A minibinder against segregation and condensation protein B

The binder covered a largely hydrophobic patch of helices and loops, edged with charged side chains, on segregation and condensation protein B from Carnobacteriaceae. All structures and binding effects described here were computed, not measured.

Target sequence: MTDLGEIEALLFVAGEEGMSSQDLARACKSTSPHIQTCLNQLAESYQANRDRGITLVKTGPNYRLVAKNNYKQLIKDYAQSPGYQKLSRSMVETLAIIAYKQPITRMGVEEIRGVSASSVLQKLKARSLIKEMGHLEAPGKPLLYGTTAEFLDYFALEKLEDLPPLDDIPLNKELDLFDFNQNRKEEE

Starting binder, 64 residues: MPITYEEAKELGEKGVKVLKEEGVEEGQKYYDELYEAYKKSGDPKIFQVLLRFIFLMIVFRRKQ

Folding the sequences together gives this model.
């Protein structure tokens, strides 16, 4: 039995990537038309309650929970506070991956880091250091992430190509420690 | 207190060297030291030259 709480909980866990009505239907063991009806009801409940700080939006095929527009300045002020400026280890590591591998999906980030990335991607987006760059044309239409102009400013780069290149590290025939190199350009 | 660009560049290059010559455990110790220094300095603009080392450290740690 599907209720609005199940959908809300799933969208909360899914974070910035969100979920399609098909994904929600699978997770709730329901149908897409029923899920869409529930999503409309959930959206109306957020709109009707001025004390709720979040709302539902659709980006491409995916639904996600976001802060209401009328709190945009509050969140901007928080993001500019001194305590918010320092990056955690997980943020720095994820940002390095995105900087060098963009455009990349959440699953791509998780594959490289070996841990869940939903929370850290949300934090980096809230800091405006990364952005959504559209969807991968694959099942589920997962979001693609990349760095922003704010990332360039934060790291004092004029353009993304100013990043130190990975390919100035020698590649050896038996350099097993660089397994991801099988998809990189090789030195001749 | 903030390090210079050249000092940050040297730290990044040293990190890559440690990782290649001494392995992932020593690379991780060096990474821990760099992160603590970043927390103290707070200068994000110099951090750019460390991103390559950090990326490679993640990759090396993953293959362990």
């Amino acid at each position: 039995m599907t209720d609005l709480g199940e959908i809300e909980a799933l969208l909360f866990v899914a974070g910035e990537e969100g979920m399609s009505s098909q994904d929600l239907a699978r997770a709730c063991k329901s149908t897409s038309p029923h899920i869409q009806t529930c999503l409309n009801q959930l959206a109306e409940s957020y709109q009707a309650n001025r004390d709720r700080g979040i709302t539902l939006v659709k980006t491409g095929p995916n639904y996600r929970l976001v802060a209401k527009n009328n709190y945009k300045q509050l969140i901007k002020d928080y993001a500019q506070s001194p305590g918010y400026q320092k990056l955690s280890r997980s943020m720095v590591e994820t940002l390095a991956i995105i900087a060098y591998k963009q455009p990349i999906t959440r699953m791509g980030v998780e594959e490289i880091r070996g841990v869940s990335a939903s929370s850290v991607l949300q934090k980096l987006k809230a800091r405006s250091l990364i952005k959504e760059m559209g969807h991968l044309e694959a099942p589920g239409k997962p979001l693609l992430y990349g760095t922003t102009a704010e990332f360039l400013d934060y790291f004092a780069l004029e353009k993304l190509e100013d990043l130190p290149p990975l390919d100035d590290i020698p590649l050896n025939k038996e350099l097993d420690l660089f397994d991801f190199n099988q998809n990189r350009k090789e030195e001749e | 207190m903030p390090i210079t660009y050249e000092e940050a560049k040297e730290l990044g290059e040293k990190g890559v060297k440690v990782l290649k010559e001494e392995g992932v455990e020593e690379g991780q110790k060096y990474y821990d030291e760099l992160y603590e220094a970043y927390k103290k300095s707070g200068d994000p603009k110099i951090f750019q030259v460390l991103l390559r080392f950090i990326f490679l450290m993640i990759v090396f740690r993953r293959k362990q």

The binder's third helix lay across target V92, A96, I97 and F155, while its second helix met target L87, R89 and E93. Each mutant was built on the baseline, the best design up to that point, and compared with it. Edited positions always belong to the binder.

The first mutant, Y to R at position 31 and K to R at 45, was predicted to be strongly detrimental to binding. No reliable complex emerged. Binder Y31 had packed against target E93 and hydrogen bonded to it, whereas K45 only grazed target A156. An arginine at 31 may have been repelled by the target's nearby R89.

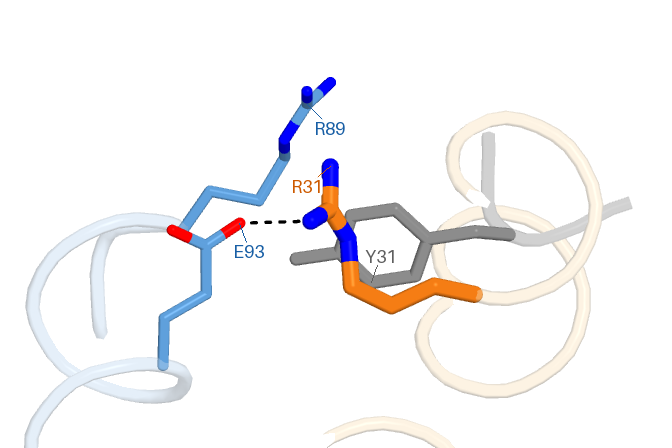
Y to R at position 31 beside target R89 and E93, with the old side chain gray, the new one orange and target residues blue. These views use one predicted model apiece and draw its polar contacts as dashes; only those that persist from model to model count as bonds in the text.

Versus the baseline, F to Y at position 55 with R to A at 62 bound better in the model, and both edits were kept. The binder shifted, its new tyrosine holding target Y100, K101 and L166 but leaving A96 and I97. A62 gave up the arginine's contacts around target I112, and binder R61 lost its salt bridge to target E93. These losses do not explain the gain.

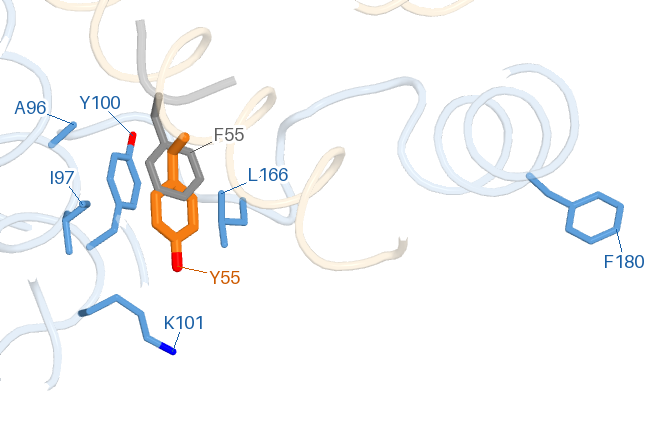
F to Y at position 55 among target A96, I97, Y100, K101 and L166.

Incorporating L to K at position 51, R to F at 52 and I to Q at 58 was expected to reduce affinity sharply. The complex could not be modelled with confidence. L51 had rested on target A96 and F151, R52 on P164 and I169, and I58 on I97 and I112. Burying a lysine at 51 was plausibly costly, although the edits were not separated.

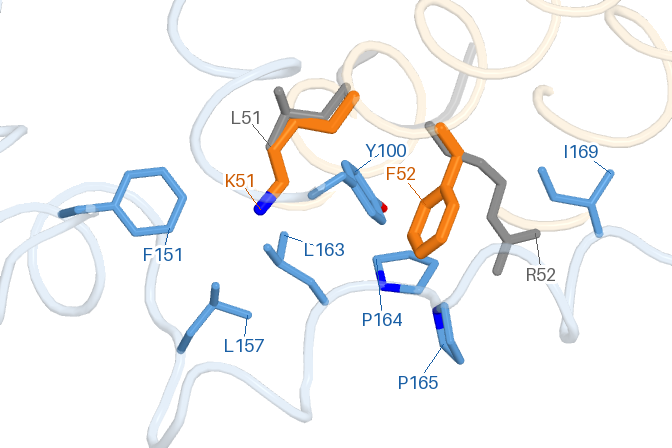
R to F at position 52 and L to K at 51, overlaid on the earlier pose near target F151, P164 and I169.

The predicted effect of F to A at position 47, R to N at 52, Y to F at 55 and F to Y at 60 was heavily detrimental. The binder found no dependable placement. F47 had covered target L87 and F155, which alanine could hardly reach, and R52 was again removed. Phenylalanine at 55 had been compatible with the starting complex, so it seemed a less likely cause.

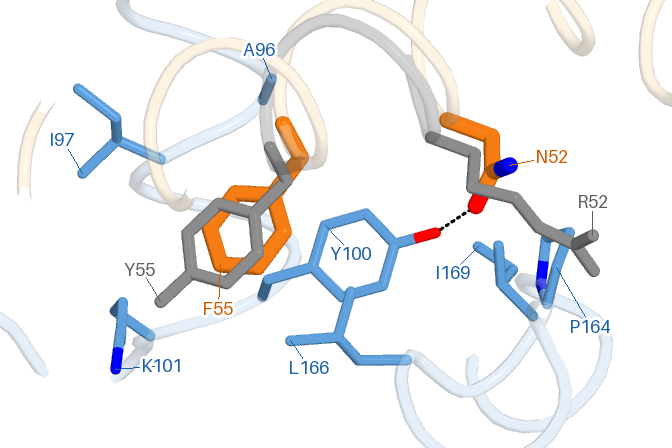
Y to F at position 55 and R to N at 52 near target Y100, P164 and L166.

Y to A at position 35, L to R at 50 and K to R at 63 were together likely to be detrimental to binding. A35 lost the tyrosine's packing on target S88 and R89 and its backbone hydrogen bonds. R50 only brushed target V92, where leucine had packed, and R63 gained little. The binder moved and its D32 parted from target R89, suggesting that this edge had loosened.

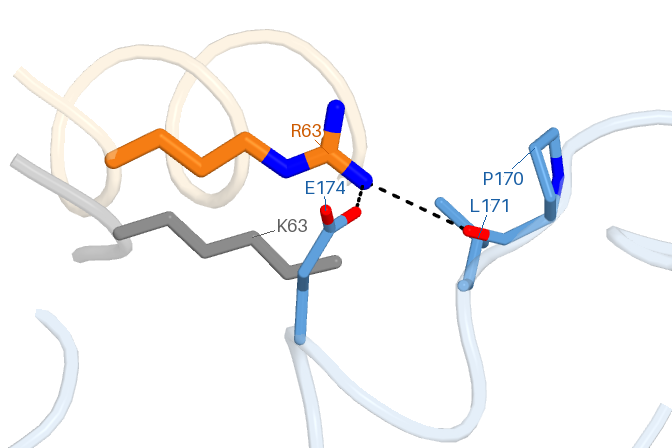
K to R at position 63 near target P170 and E174, with the old binder overlaid on the new pose.

The mutant with F to R at position 47, L to Y at 50 and I to A at 54 was modelled to bind better and became the baseline. R47 packed on target Y154 and F155 while hydrogen bonding to Q85 and the Y154 backbone, as suits a long side chain with a polar tip. Y50 stayed on target V92. The smaller A54 may have let the helix settle, since binder Y55 regained target A96 and I97.

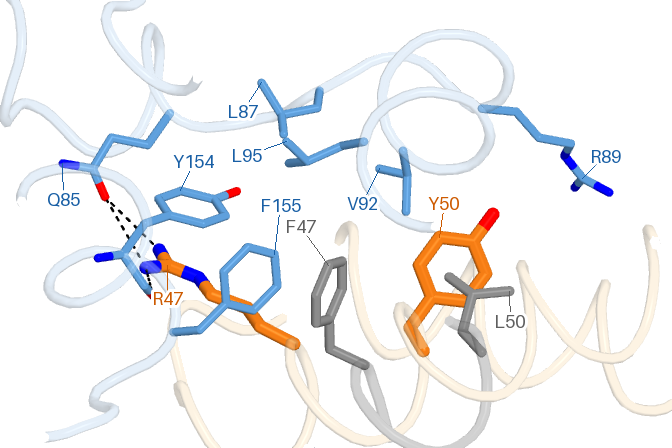
F to R at position 47 and L to Y at 50 beside target Q85, V92, Y154 and F155.

Incorporating V to T at position 16 and I to N at 58 was predicted to boost affinity, and both were carried forward. T16 largely withdrew from target I169. N58 gave up target I112 but kept I97 and hydrogen bonded to the E93 backbone, while binder A54 reached target V92. A short amide apparently suited this partly polar spot, though the edits shared the credit.

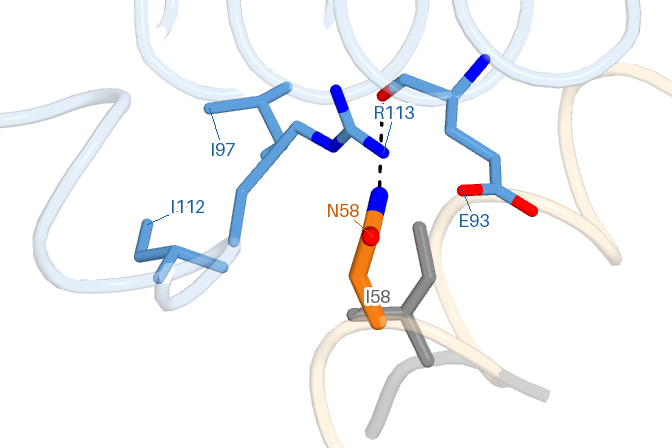
I to N at position 58 among target E93, I97 and I112.

For E to D at position 13, K to T at 20, R to Y at 52 and Y to P at 55, the computed effect was severely detrimental. No trustworthy pose remained. Proline removed a ring spanning target A96, I97, Y100, K101 and L166, and probably distorted the helix. Also replaced were R52, which had hydrogen bonded to the target's P165 backbone, and K20, which had lain on target P170.

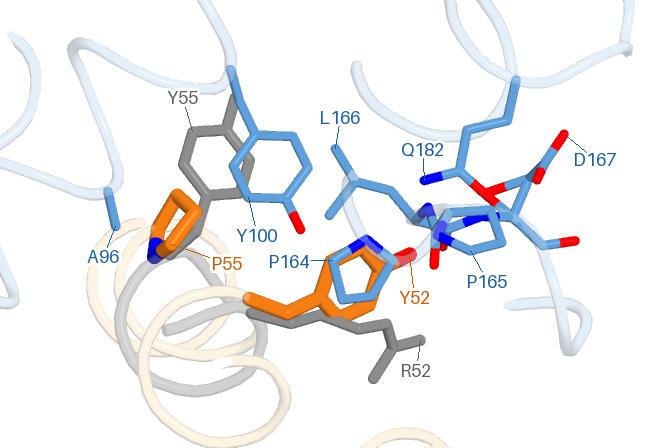
Y to P at position 55 and R to Y at 52, overlaid on the earlier pose near target Y100, P165 and L166.

L to I at position 19 with F to Y at 60 was likely neutral for binding, and the baseline stood. Neither residue at 19 steadily touched the target. Y60 lost the phenylalanine's contact with target L175, while binder Y38 gained packing on target L87 and Y154, perhaps in compensation.

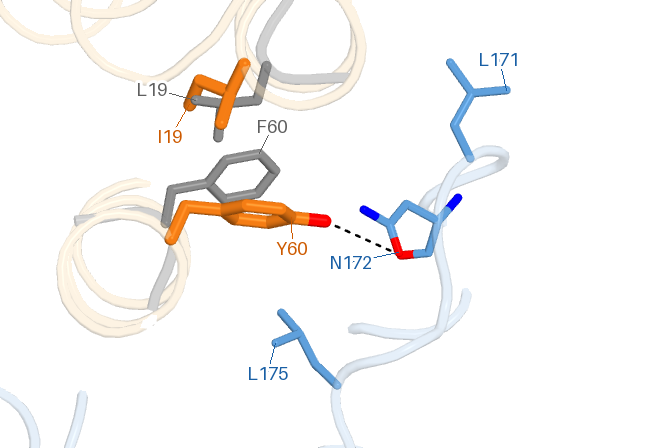
F to Y at position 60 and L to I at 19, with target L171, N172 and L175.

Against the baseline, K to F at position 9, R to T at 52 and N to R at 58 bound far worse by prediction. The binder's placement became uncertain. K9 had made no lasting target contact, which pointed to the other edits. Threonine was probably too short to reach target P164 and P165, and arginine may have crowded the asparagine's site between target E93 and I97.

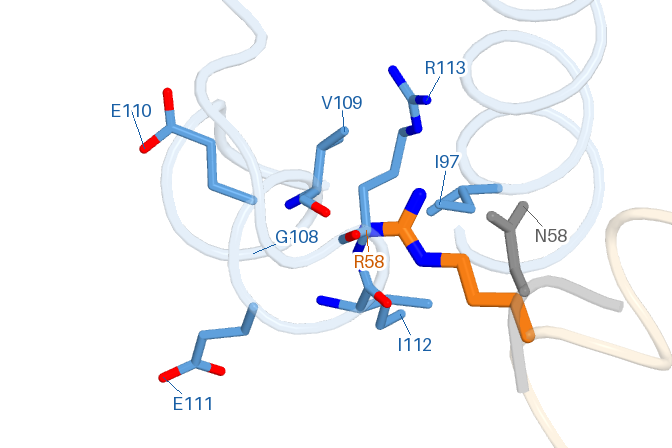
N to R at position 58, overlaid on the earlier pose near target I97, I112 and R113.

Incorporating K to R at position 9 and A to K at 54 was expected to cut affinity steeply. The model gave no credible complex. The edit at 9 was conservative and off the interface, whereas A54 had sat against target V92 and E93. Lysine probably fitted poorly there, despite the neighbouring acid.

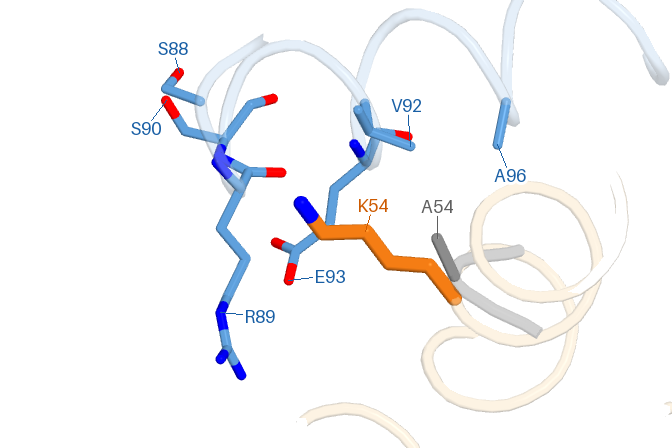
A to K at position 54, overlaid on the earlier pose beside target V92, E93 and A96.

The modelled effect of L to V at position 51 with R to N at 61 was detrimental. The shorter valine kept target A96 and F155 and touched V92, but no longer reached L95 or F151. N61 lost the salt bridge that R61 had by then regained with target E93. Either loss could have accounted for the decline.

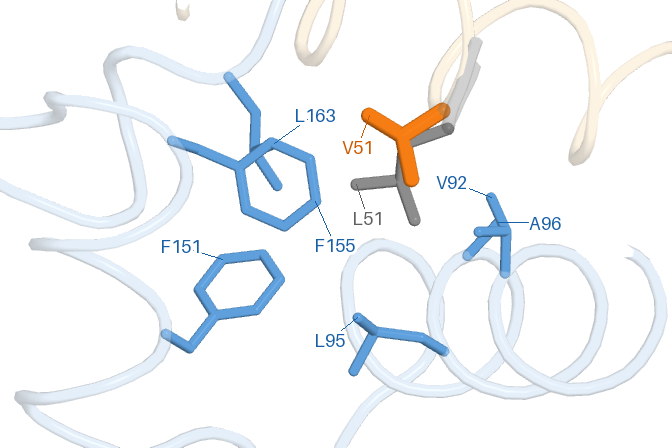
L to V at position 51 among target L95, A96, F151 and F155.

K to Q at position 39, P to V at 44 and A to E at 54 were likely to be very detrimental to binding. No convincing arrangement was found. K39 had only skimmed target K86, and P44 had packed on A156. Glutamate at 54 would press bulk and a like charge against target E93. With both charges faring badly there, that site seemed to prefer a nonpolar residue.

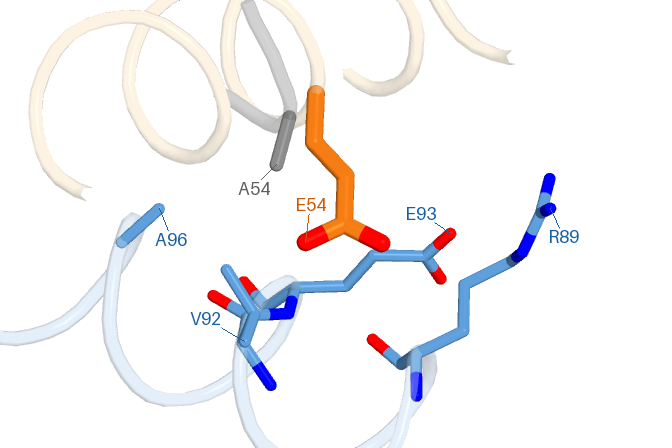
A to E at position 54, overlaid on the earlier pose beside target R89, V92 and E93.

The mutant with K to N at position 39 and L to M at 51 was computed to bind about as well as the baseline and was not kept. Position 39 remained marginal. Despite a shift in pose, methionine held target A96, F151 and F155, losing L95, so a long hydrophobic side chain appeared to serve much as leucine had.

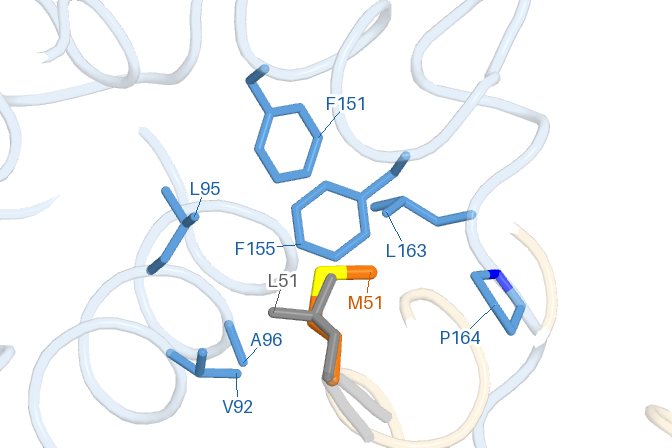
L to M at position 51 among target L95, A96, F151 and F155.

Incorporating L to Q at position 19, Y to Q at 31 and Y to Q at 50 was predicted to reduce affinity greatly. Q19 stayed off the interface and Q50 still met target V92, but Q31 lost target E93 and scarcely reached R89. The binder slid, and its N58 lost the backbone hydrogen bond. Glutamine seemingly offered too little in place of the rings.

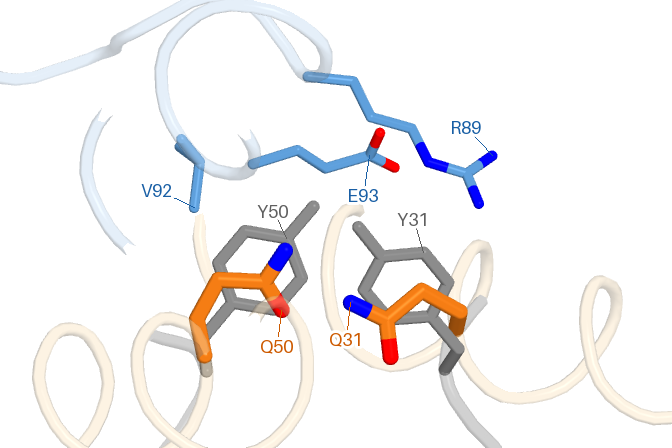
Y to Q at positions 31 and 50 near target R89, V92 and E93.

For Y to D at position 31, Y to F at 35, Y to F at 38 and K to Q at 63, the expected effect was beneficial, and all were kept. D31 formed a salt bridge with target R89, though it lay near the like charge of E93. F35 packed on target S88 and R89. F38 traded the tyrosine's hydrogen bonds for packing on target L87, V92 and Y154, while Q63 remained peripheral. Charge pairing and hydrophobic contact may both have helped.

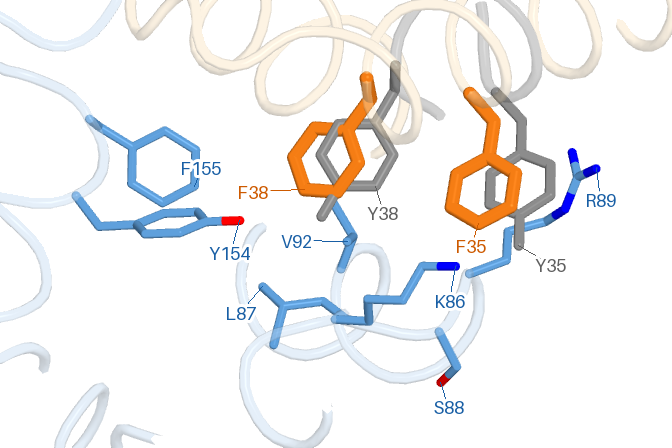
Y to F at positions 38 and 35 beside target L87, S88, R89, V92 and Y154.

That mutant was the best overall, with a confidently modelled interface and far better predicted binding than the start.

Final binder: MPITYEEAKELGEKGTKVLKEEGVEEGQKYDDELFEAFKKSGDPKIRQVYLRFAYLMNVFRAQQ

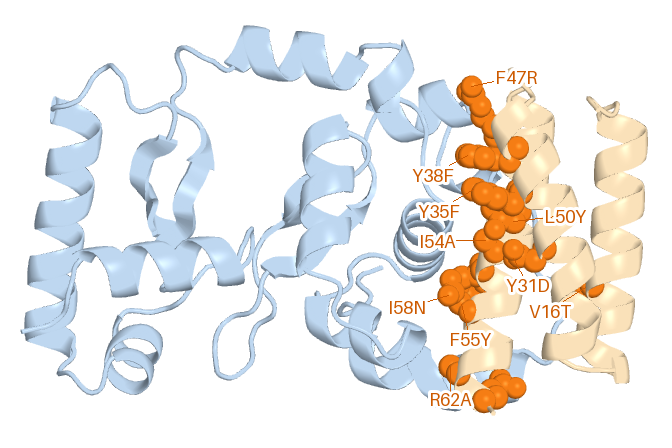
The final complex, with the target pale blue, the binder pale orange and side chains that differ from the start as orange spheres.

Since the edits came in groups, preferences at single positions remain inferences. The predictions favored a hydrophobic centre, with leucine or methionine at binder position 51 against target F151 and F155, tyrosine at 55 against Y100 and L166, and alanine at 54. Beside it they favored aromatic rings at 35, 38 and 50, covering target R89, L87 and V92, and asparagine at 58 for the E93 backbone. Around the rim they favored acids at 31 and 32 for target R89, and arginines at 47, 52 and 61 for the Y154 backbone, D168 and E93, respectively. They argued against charge at 51 or 54, proline at 55, arginine at 31 or 58, and replacing R52, which was missing only in mutants predicted to bind far worse.